A tryptophan in a loop, lying near a leucine and an isoleucine of the first helix, is the landmark of this site on a polymerase nucleotidyl transferase domain-containing protein from Synechococcales. The binder is a 64-residue minibinder with two helices and a leading loop. Nothing here is measured; every structure and every outcome is a prediction.

Target sequence: MASVQEIRQRLRGQRIETLRSSIEPLLAGKAGAEVWLFGSLARGDWDARSDVDLLAVAPDQSAADQLAEALLGACLADDVIGISQGSWLERQRGDDPWWRGICRDAIRLQPLQRP

Starting binder: HPPIVSVAEQKEMMVRYLEDALREMEERGLTDTEKYKDLKRMFEDLKGAFEEAKRRRAERRARQ

The predicted pose of the binder on its target:
């Protein structure tokens, strides 16, 4: 019989895989688009009330905002940050403590594209 | 293509998983264990979170 921690880990894994399969149709045909999970679910210290926090990445900010709106409209997340690819790269290299935490924890939800 | 599974549906799936686990422990007479009490607490928290997620989804769909 699985421990409480093992059950939590299984539920987290199921949630992540479900998110991966659910975002796939929203990413279809959108070159350069990515979705990343961050926050407590990504860290593994989640509880029942924890938000699902997503980062919607796209080639420009307008496209990122549109992807974020689609994710929210599909009810796949509680909060979505839209960010351009350039800004995302800048945050990954920067010193902002909040963004460093996000970058440390972030899990890519869509499979890597093949060129 | 795979179906889109909302936050509410994800929480429903977790509620069902815990319900089954709790039922199994009840059938085995394990209700006076710390594990059972912890899972029961988690189950009740998830039920509340699931109901809230359903409300948010209904509100969002009403705006569409």
């Amino acid at each position: 019989m699985a421990s409480v921690q093992e059950i939590r880990q299984r539920l987290r894994g199921q949630r992540i895989e479900t998110l991966r399969s659910s975002i796939e149709p929203l990413l279809a045909g959108k070159a350069g688009a990515e979705v990343w999970l961050f926050g407590s679910l990504a860290r593994g210290d989640w509880d029942a009330r924890s938000d699902v926090d997503l980062l919607a990445v796209a080639p420009d900010q307008s496209a990122a905002d549109q992807l974020a709106e689609a994710l929210l409209g599909a009810c796949l997340a509680d909060d979505v940050i839209g960010i351009s690819q350039g800004s995302w790269l800048e945050r990954q290299r920067g010193d902002d403590p909040w963004w460093r935490g996000i970058c440390r924890d972030a899990i890519r939800l869509q499979p890597l594209q093949r060129p | 293509h795979p179906p889109i599974v909302s936050v509410a549906e994800q929480k429903e799936m977790m509620v069902r998983y815990l319900e089954d686990a709790l039922r199994e422990m009840e059938e085995r007479g394990l209700t006076d264990t710390e594990k059972y009490k912890d899972l029961k607490r988690m189950f009740e928290d998830l039920k509340g979170a699931f109901e809230e997620a359903k409300r948010r989804r209904a509100e969002r769909r009403a705006r569409q």

The binder's leading loop runs along target Thr18, Ser22 and Pro25. Its first helix sets Met14 against target Trp46 and Leu11, and its second stretches from target Met1 past Ala48 to Cys75. Every change is in the binder, and each mutant is built on and compared with the template, the best design so far.

The first mutant is P3N, in the leading loop, where the proline only grazes target Ser22. Against the target, this variant is predicted to perform better than the template. The asparagine just brushes target Ser21 and Ser22, and binder Pro2 comes away from Ser21, so the contacts do not explain the gain. Removing one of two consecutive prolines may let the loop settle more easily. P3N is carried forward.

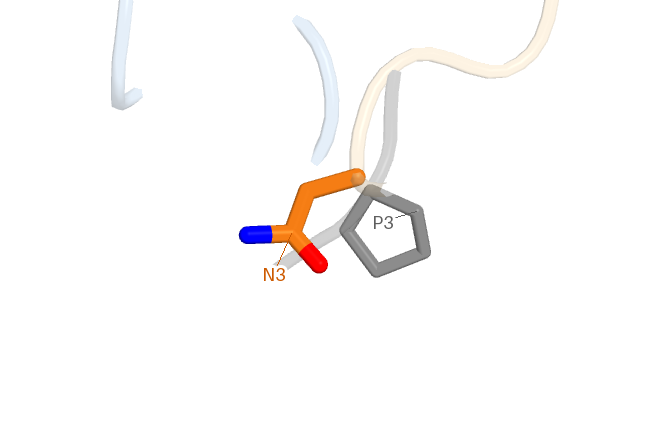
P3N, with the old side chain gray and the new one orange; target residues are blue in close-ups, though none is near enough to appear here. Each close-up shows one of several predicted models, with close polar atoms joined by dashes; the text follows the consensus of the predictions, so the two can differ.

K11G and L18M come together in the first helix. Binder Lys11 hydrogen-bonds to the backbone of target Ala48, while binder Leu18 lightly touches target Ile7 and Leu11. The predicted binding verdict is much worsened. No reliable bound arrangement emerges. Glycine cannot make the lysine's bond and tends to loosen helices, making it the likelier culprit, but the two changes are not separated.

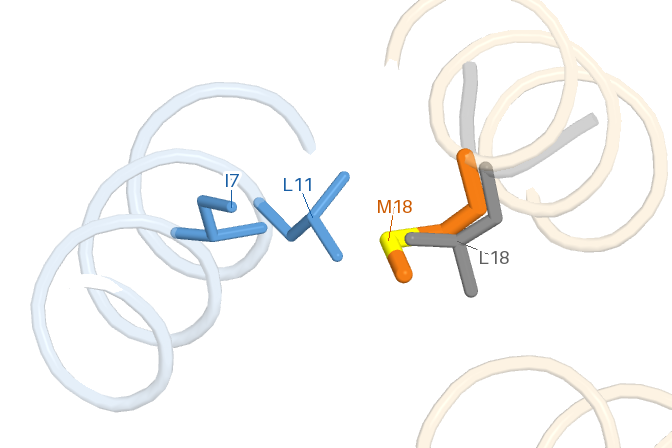
L18M, shown with target Ile7 and Leu11.

R60M replaces an arginine near the end of the second helix that rests against target Cys75. Carrying it, the design is expected to be a far weaker binder than the template. The mutant cannot be placed on the target with confidence. Methionine offers a similar nonpolar stalk, so the loss probably lies in the charged, hydrogen-bonding tip, which suits the backbone carbonyls around a loop.

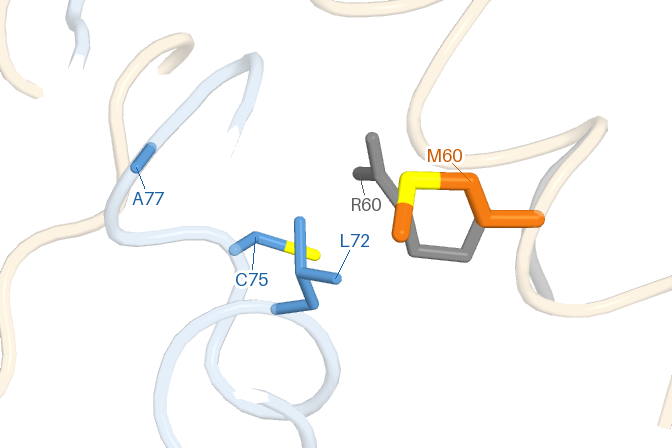
R60M, shown with target Leu72, Cys75 and Ala77.

L46I alters a leucine in the middle of the second helix that leans on target Ala48. Computed affinity after this change stands far below that of the template. Isoleucine still meets the same alanine, so the contacts give no explanation. Its branch sits closer to the backbone, which may strain the helix or crowd a close approach to the target.

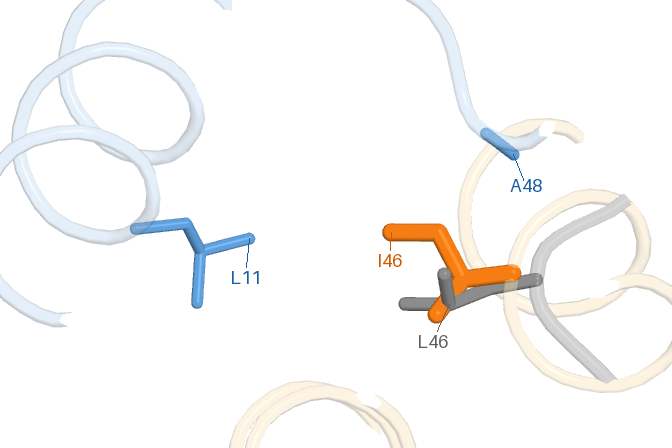
L46I beside target Leu11 and Ala48.

K35W falls early in the second helix, where the lysine lies against target Met1 and hydrogen-bonds to the backbone of target Ala2. The variant is predicted to perform far worse than the template. It yields no dependable complex to inspect. A rigid indole is probably a poor substitute for a slender, flexible chain that delivers an amine to the target's N-terminal backbone.

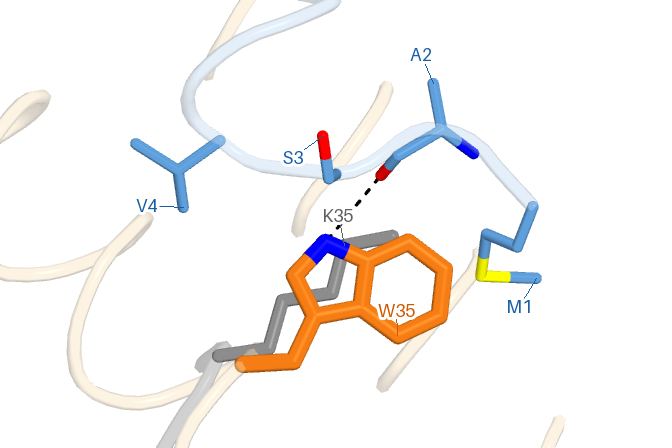
K35W with target Met1, Ala2, Ser3 and Val4.

G48E adds a side chain in the second helix, where glycine scarcely reaches target Arg49. The computed verdict on binding is improved. The glutamate forms a salt bridge with that arginine; elsewhere, binder Tyr17 gains packing against target Arg10, and binder Leu30 against target Met1. Both reaching the arginine and removing a glycine from a helix plausibly help. G48E joins the template.

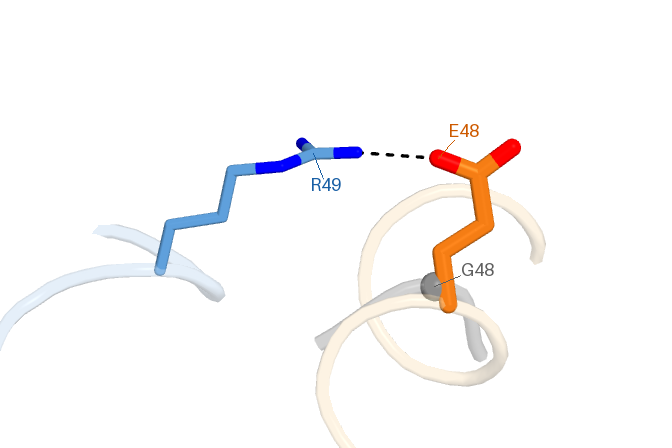
G48E next to target Arg49.

The next mutant pairs I4S with Q10E. In the leading loop, binder Ile4 nestles among target Pro25, Leu26 and Leu76; in the first helix, binder Gln10 hydrogen-bonds to target Arg15 and touches target Thr18 and Leu19. With both changes, the design is modelled as a much weaker binder than the template. Its position on the target is uncertain. Serine probably leaves a nonpolar patch uncovered, and glutamate may bury a charge despite the nearby arginine, but either could be responsible.

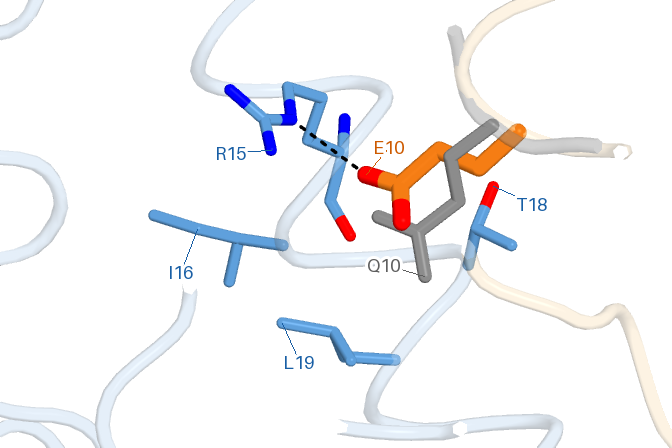
Q10E among target Arg15, Ile16, Thr18 and Leu19.

D45R reverses a charge in the second helix, where the aspartate makes only glancing contact with target Ala48 and Arg49. Predicted affinity afterwards stands far below the template's. There is no trustworthy bound structure, but repulsion between the new arginine and target Arg49 is a reasonable inference. Charge can matter even where there is little direct contact.

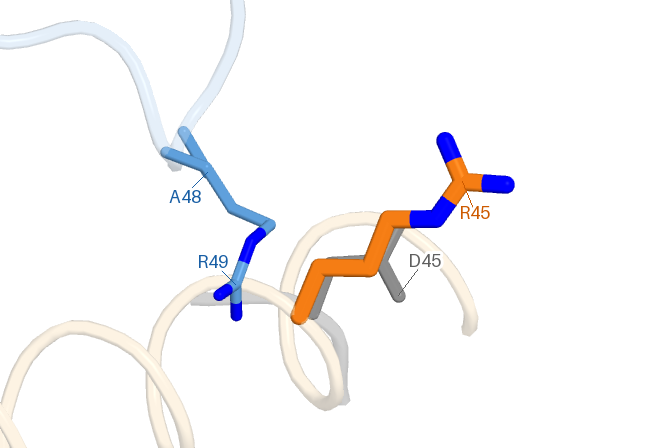
D45R near target Ala48 and Arg49.

K11M changes only the first-helix lysine that bonds to the backbone of target Ala48. In the prediction, this variant performs far worse than the template. Methionine merely skims target Arg15 and Ala48, and binder Leu30 loses touch with target Met1. Since methionine is long and comfortable in a helix, the missing amine looks like the cause, which also fits the earlier mutant containing K11G.

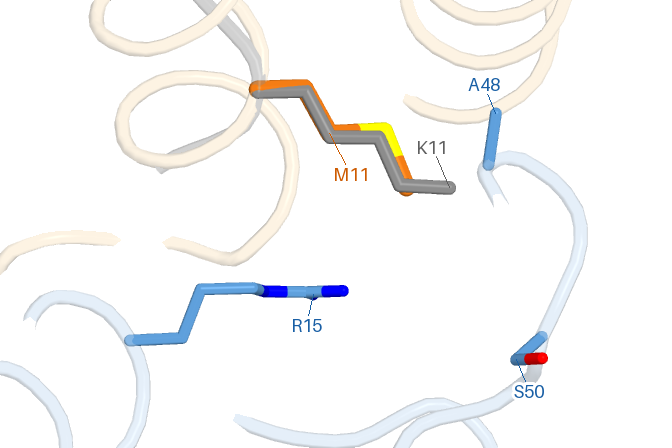
K11M with target Arg15, Ala48 and Ser50.

V5P and K35H are made together. Binder Val5, in the leading loop, touches target Thr18 and hydrogen-bonds through its backbone to target Ser22; binder Lys35 contacts target Met1 and Ser3 and bonds to the backbone of Ala2 between them. Modelled binding is greatly worsened. No convincing placement is found. Proline lacks a backbone NH and histidine lacks lysine's reach, so each could break a hydrogen bond, though their shares are unknown.

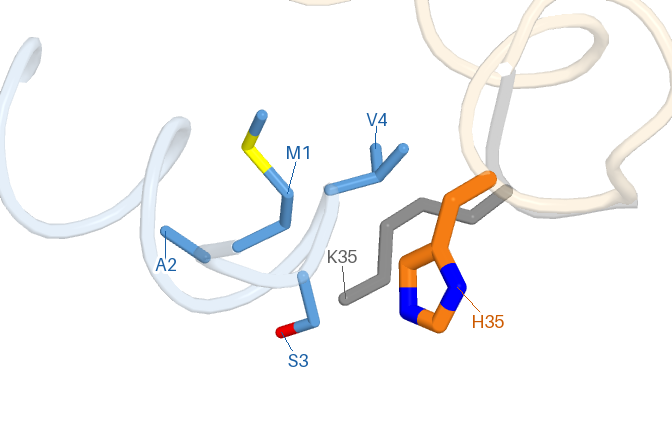
K35H with target Met1, Ala2, Ser3 and Val4.

R57E reverses a charge late in the second helix, where the arginine lies against target Cys75. Carrying R57E, the design is expected to be a stronger binder than the template. Glutamate keeps the cysteine contact, and binder Gln64 gains a hydrogen bond to the backbone of target Gly73. However, binder Tyr17 stops packing against target Arg10, and binder Arg56 loses a salt bridge to target Asp51. This trade gives no clear explanation; an acid may steady an arginine-rich stretch of helix. R57E is kept.

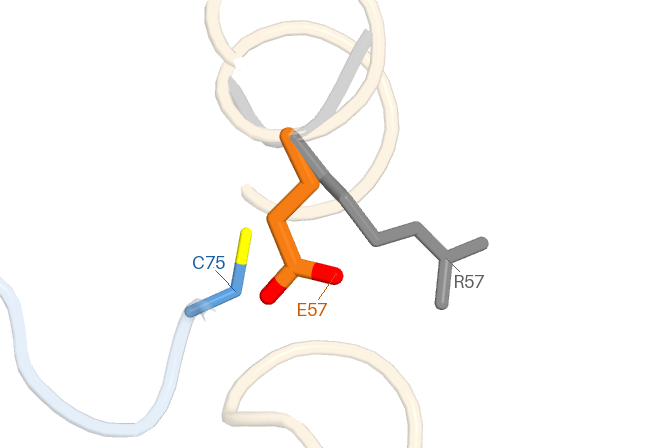
R57E beside target Cys75.

E48Y replaces the binder glutamate that forms the salt bridge with target Arg49. Computed affinity stands about level with the template's. Tyrosine lies against the same arginine, suggesting that an aromatic face can make up for the lost charge pair. The template keeps its glutamate.

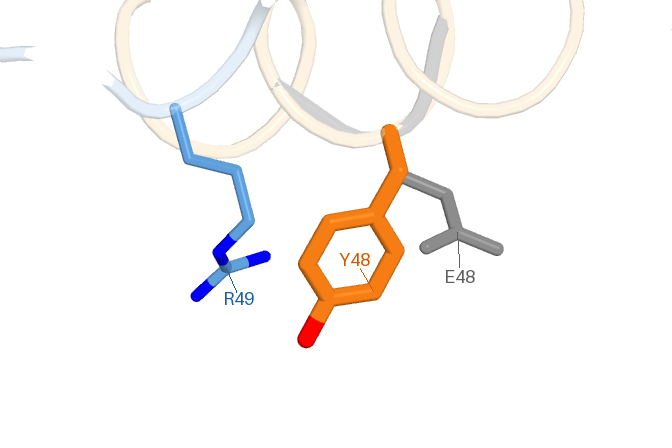
E48Y next to target Arg49.

E48W puts a larger ring in place of that same partner of target Arg49. The variant is predicted to perform on par with the template. Tryptophan also rests on the arginine, and binder Asn3 gains a backbone hydrogen bond to target Ser22. Glutamate, tyrosine and tryptophan fare alike, so their advantage over glycine probably comes from reaching the arginine or firming the helix, with no need for a charge. The template is unchanged.

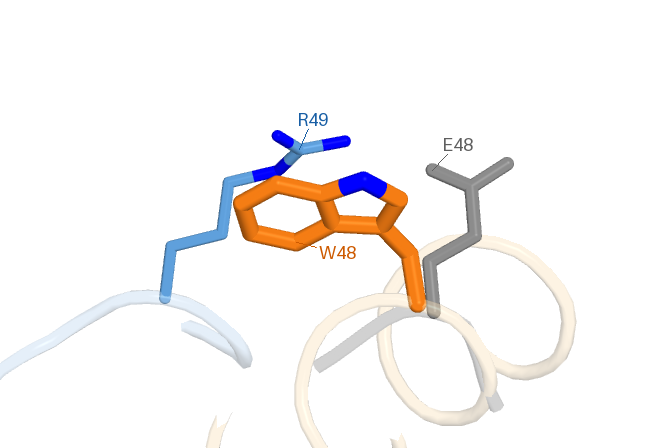
E48W next to target Arg49.

L46Y brings an aromatic ring to the second-helix position where leucine touches target Ala48. The predicted binding verdict is worsened. Tyrosine reaches target Trp46 as well as Ala48, and binder Leu18 picks up target Leu11. Yet binder Met14 loses target Trp46, and binder Gln10 loses its hydrogen bond to target Arg15. The ring seems to win its place at its neighbours' expense.

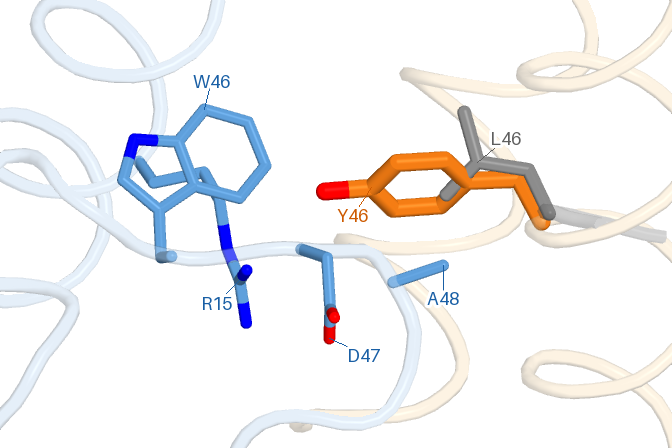
L46Y among target Arg15, Trp46, Asp47 and Ala48.

D38E and L46S both lie in the second helix, where the aspartate hardly meets target Val4 and the leucine sits against target Ala48. With this pair, the design is modelled as a stronger binder than the template. The longer glutamate now settles against that valine, while serine only brushes the alanine. Binder Gln10, Met14 and Leu18 gain contact with target Leu19, Ala48 and Leu11, respectively; binder Met14 leaves target Arg15, and binder Tyr17 loses its hydrogen bond to target Arg10. A small residue at binder position 46 may allow closer seating, consistent with the isoleucine and tyrosine results, but neither change is tested alone. Both enter the template.

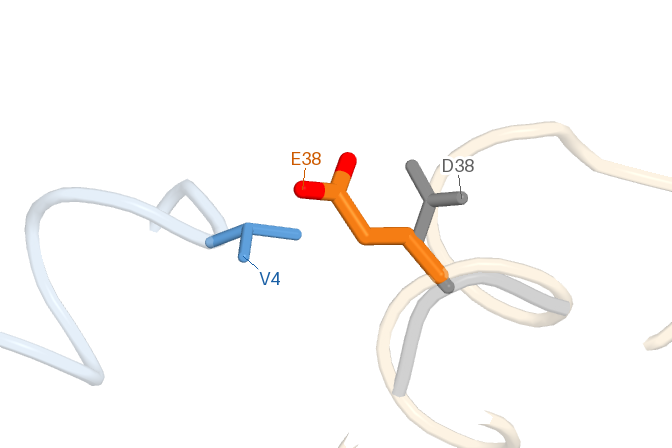
D38E beside target Val4.

M14Y alters the first-helix methionine tucked among target Leu11, Trp46 and Ala48. Predicted affinity after the change stands below the template's. Tyrosine keeps those partners, but binder Gln10 loses its hydrogen bond to target Arg15. A flexible methionine probably adapts to this spot, whereas a stiff ring may nudge the helix aside.

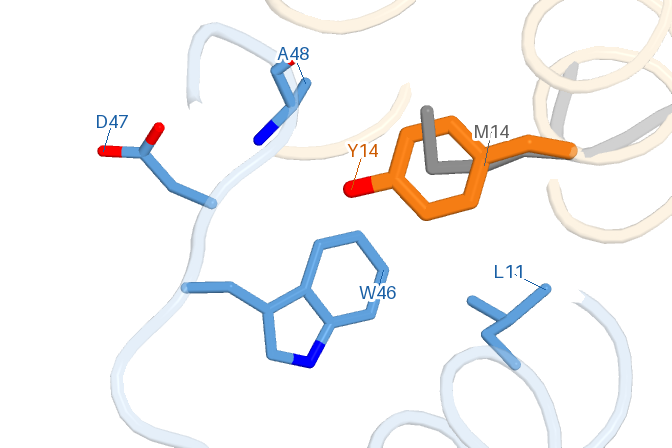
M14Y among target Leu11, Trp46, Asp47 and Ala48.

M42W enlarges a second-helix residue that rests on target Arg8. The variant is computed to perform on par with the template. Tryptophan spreads across target Val4, Ile7, Arg8, Leu11 and Trp46, but binder Met14 and Leu18 both lose target Leu11, and binder Lys11 loses its bond to target Ala48. Gains and losses appear to cancel, and the methionine stays.

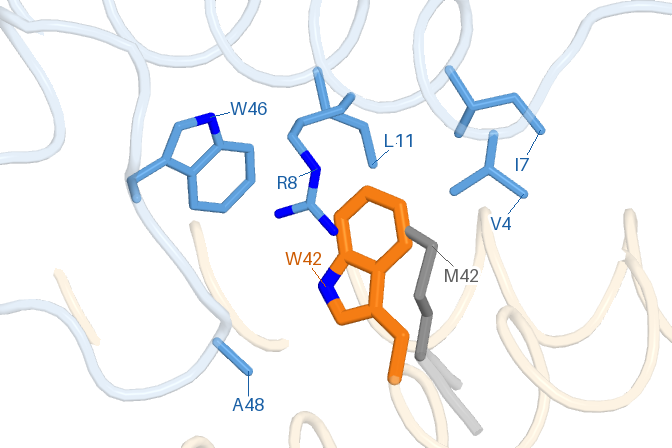
M42W with target Val4, Ile7, Arg8, Leu11, Trp46 and Ala48.

The best design overall carries P3N, D38E, L46S, G48E and R57E. It is predicted to bind far better than the starting binder, and its interface is modelled with confidence.

Final binder: HPNIVSVAEQKEMMVRYLEDALREMEERGLTDTEKYKELKRMFEDSKEAFEEAKRREAERRARQ

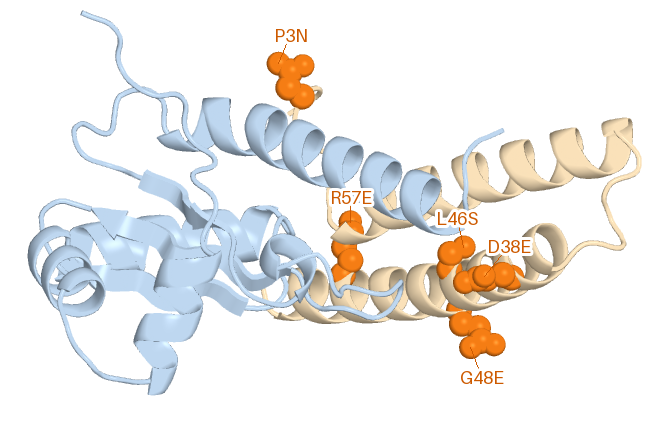
The whole final complex, with the target pale blue, the binder pale orange and the side chains that differ from the start as orange spheres.

For this target, the predictions favor nonpolar packing held in place by hydrogen bonds to the target's backbone. Binder Ile4 and Val7 cover the patch around target Leu76, while binder Met14, Tyr17 and Leu18 gather around target Leu11, with flexible methionine preferred to tyrosine at position 14. Binder Lys11, Lys35 and Arg60 reach the backbone at target Ala48, Ala2, and Leu72 and Ala77, respectively. These positions appear to need long, positively charged hydrogen-bond donors, since every replacement tried brings a large predicted loss.

Along the binder's second helix, the predictions favor an acidic or aromatic side chain at position 48 to meet target Arg49, glutamate at 57, and serine at 46 together with glutamate at 38. They argue against arginine at 45, against isoleucine or tyrosine at 46 and, less certainly, against serine at 4 or proline at 5, which appear only in paired changes. Asparagine is preferred to proline at 3. Around target Trp46, added aromatic bulk brings no predicted benefit, because each larger ring tried there seems to disturb contacts that the binder already makes.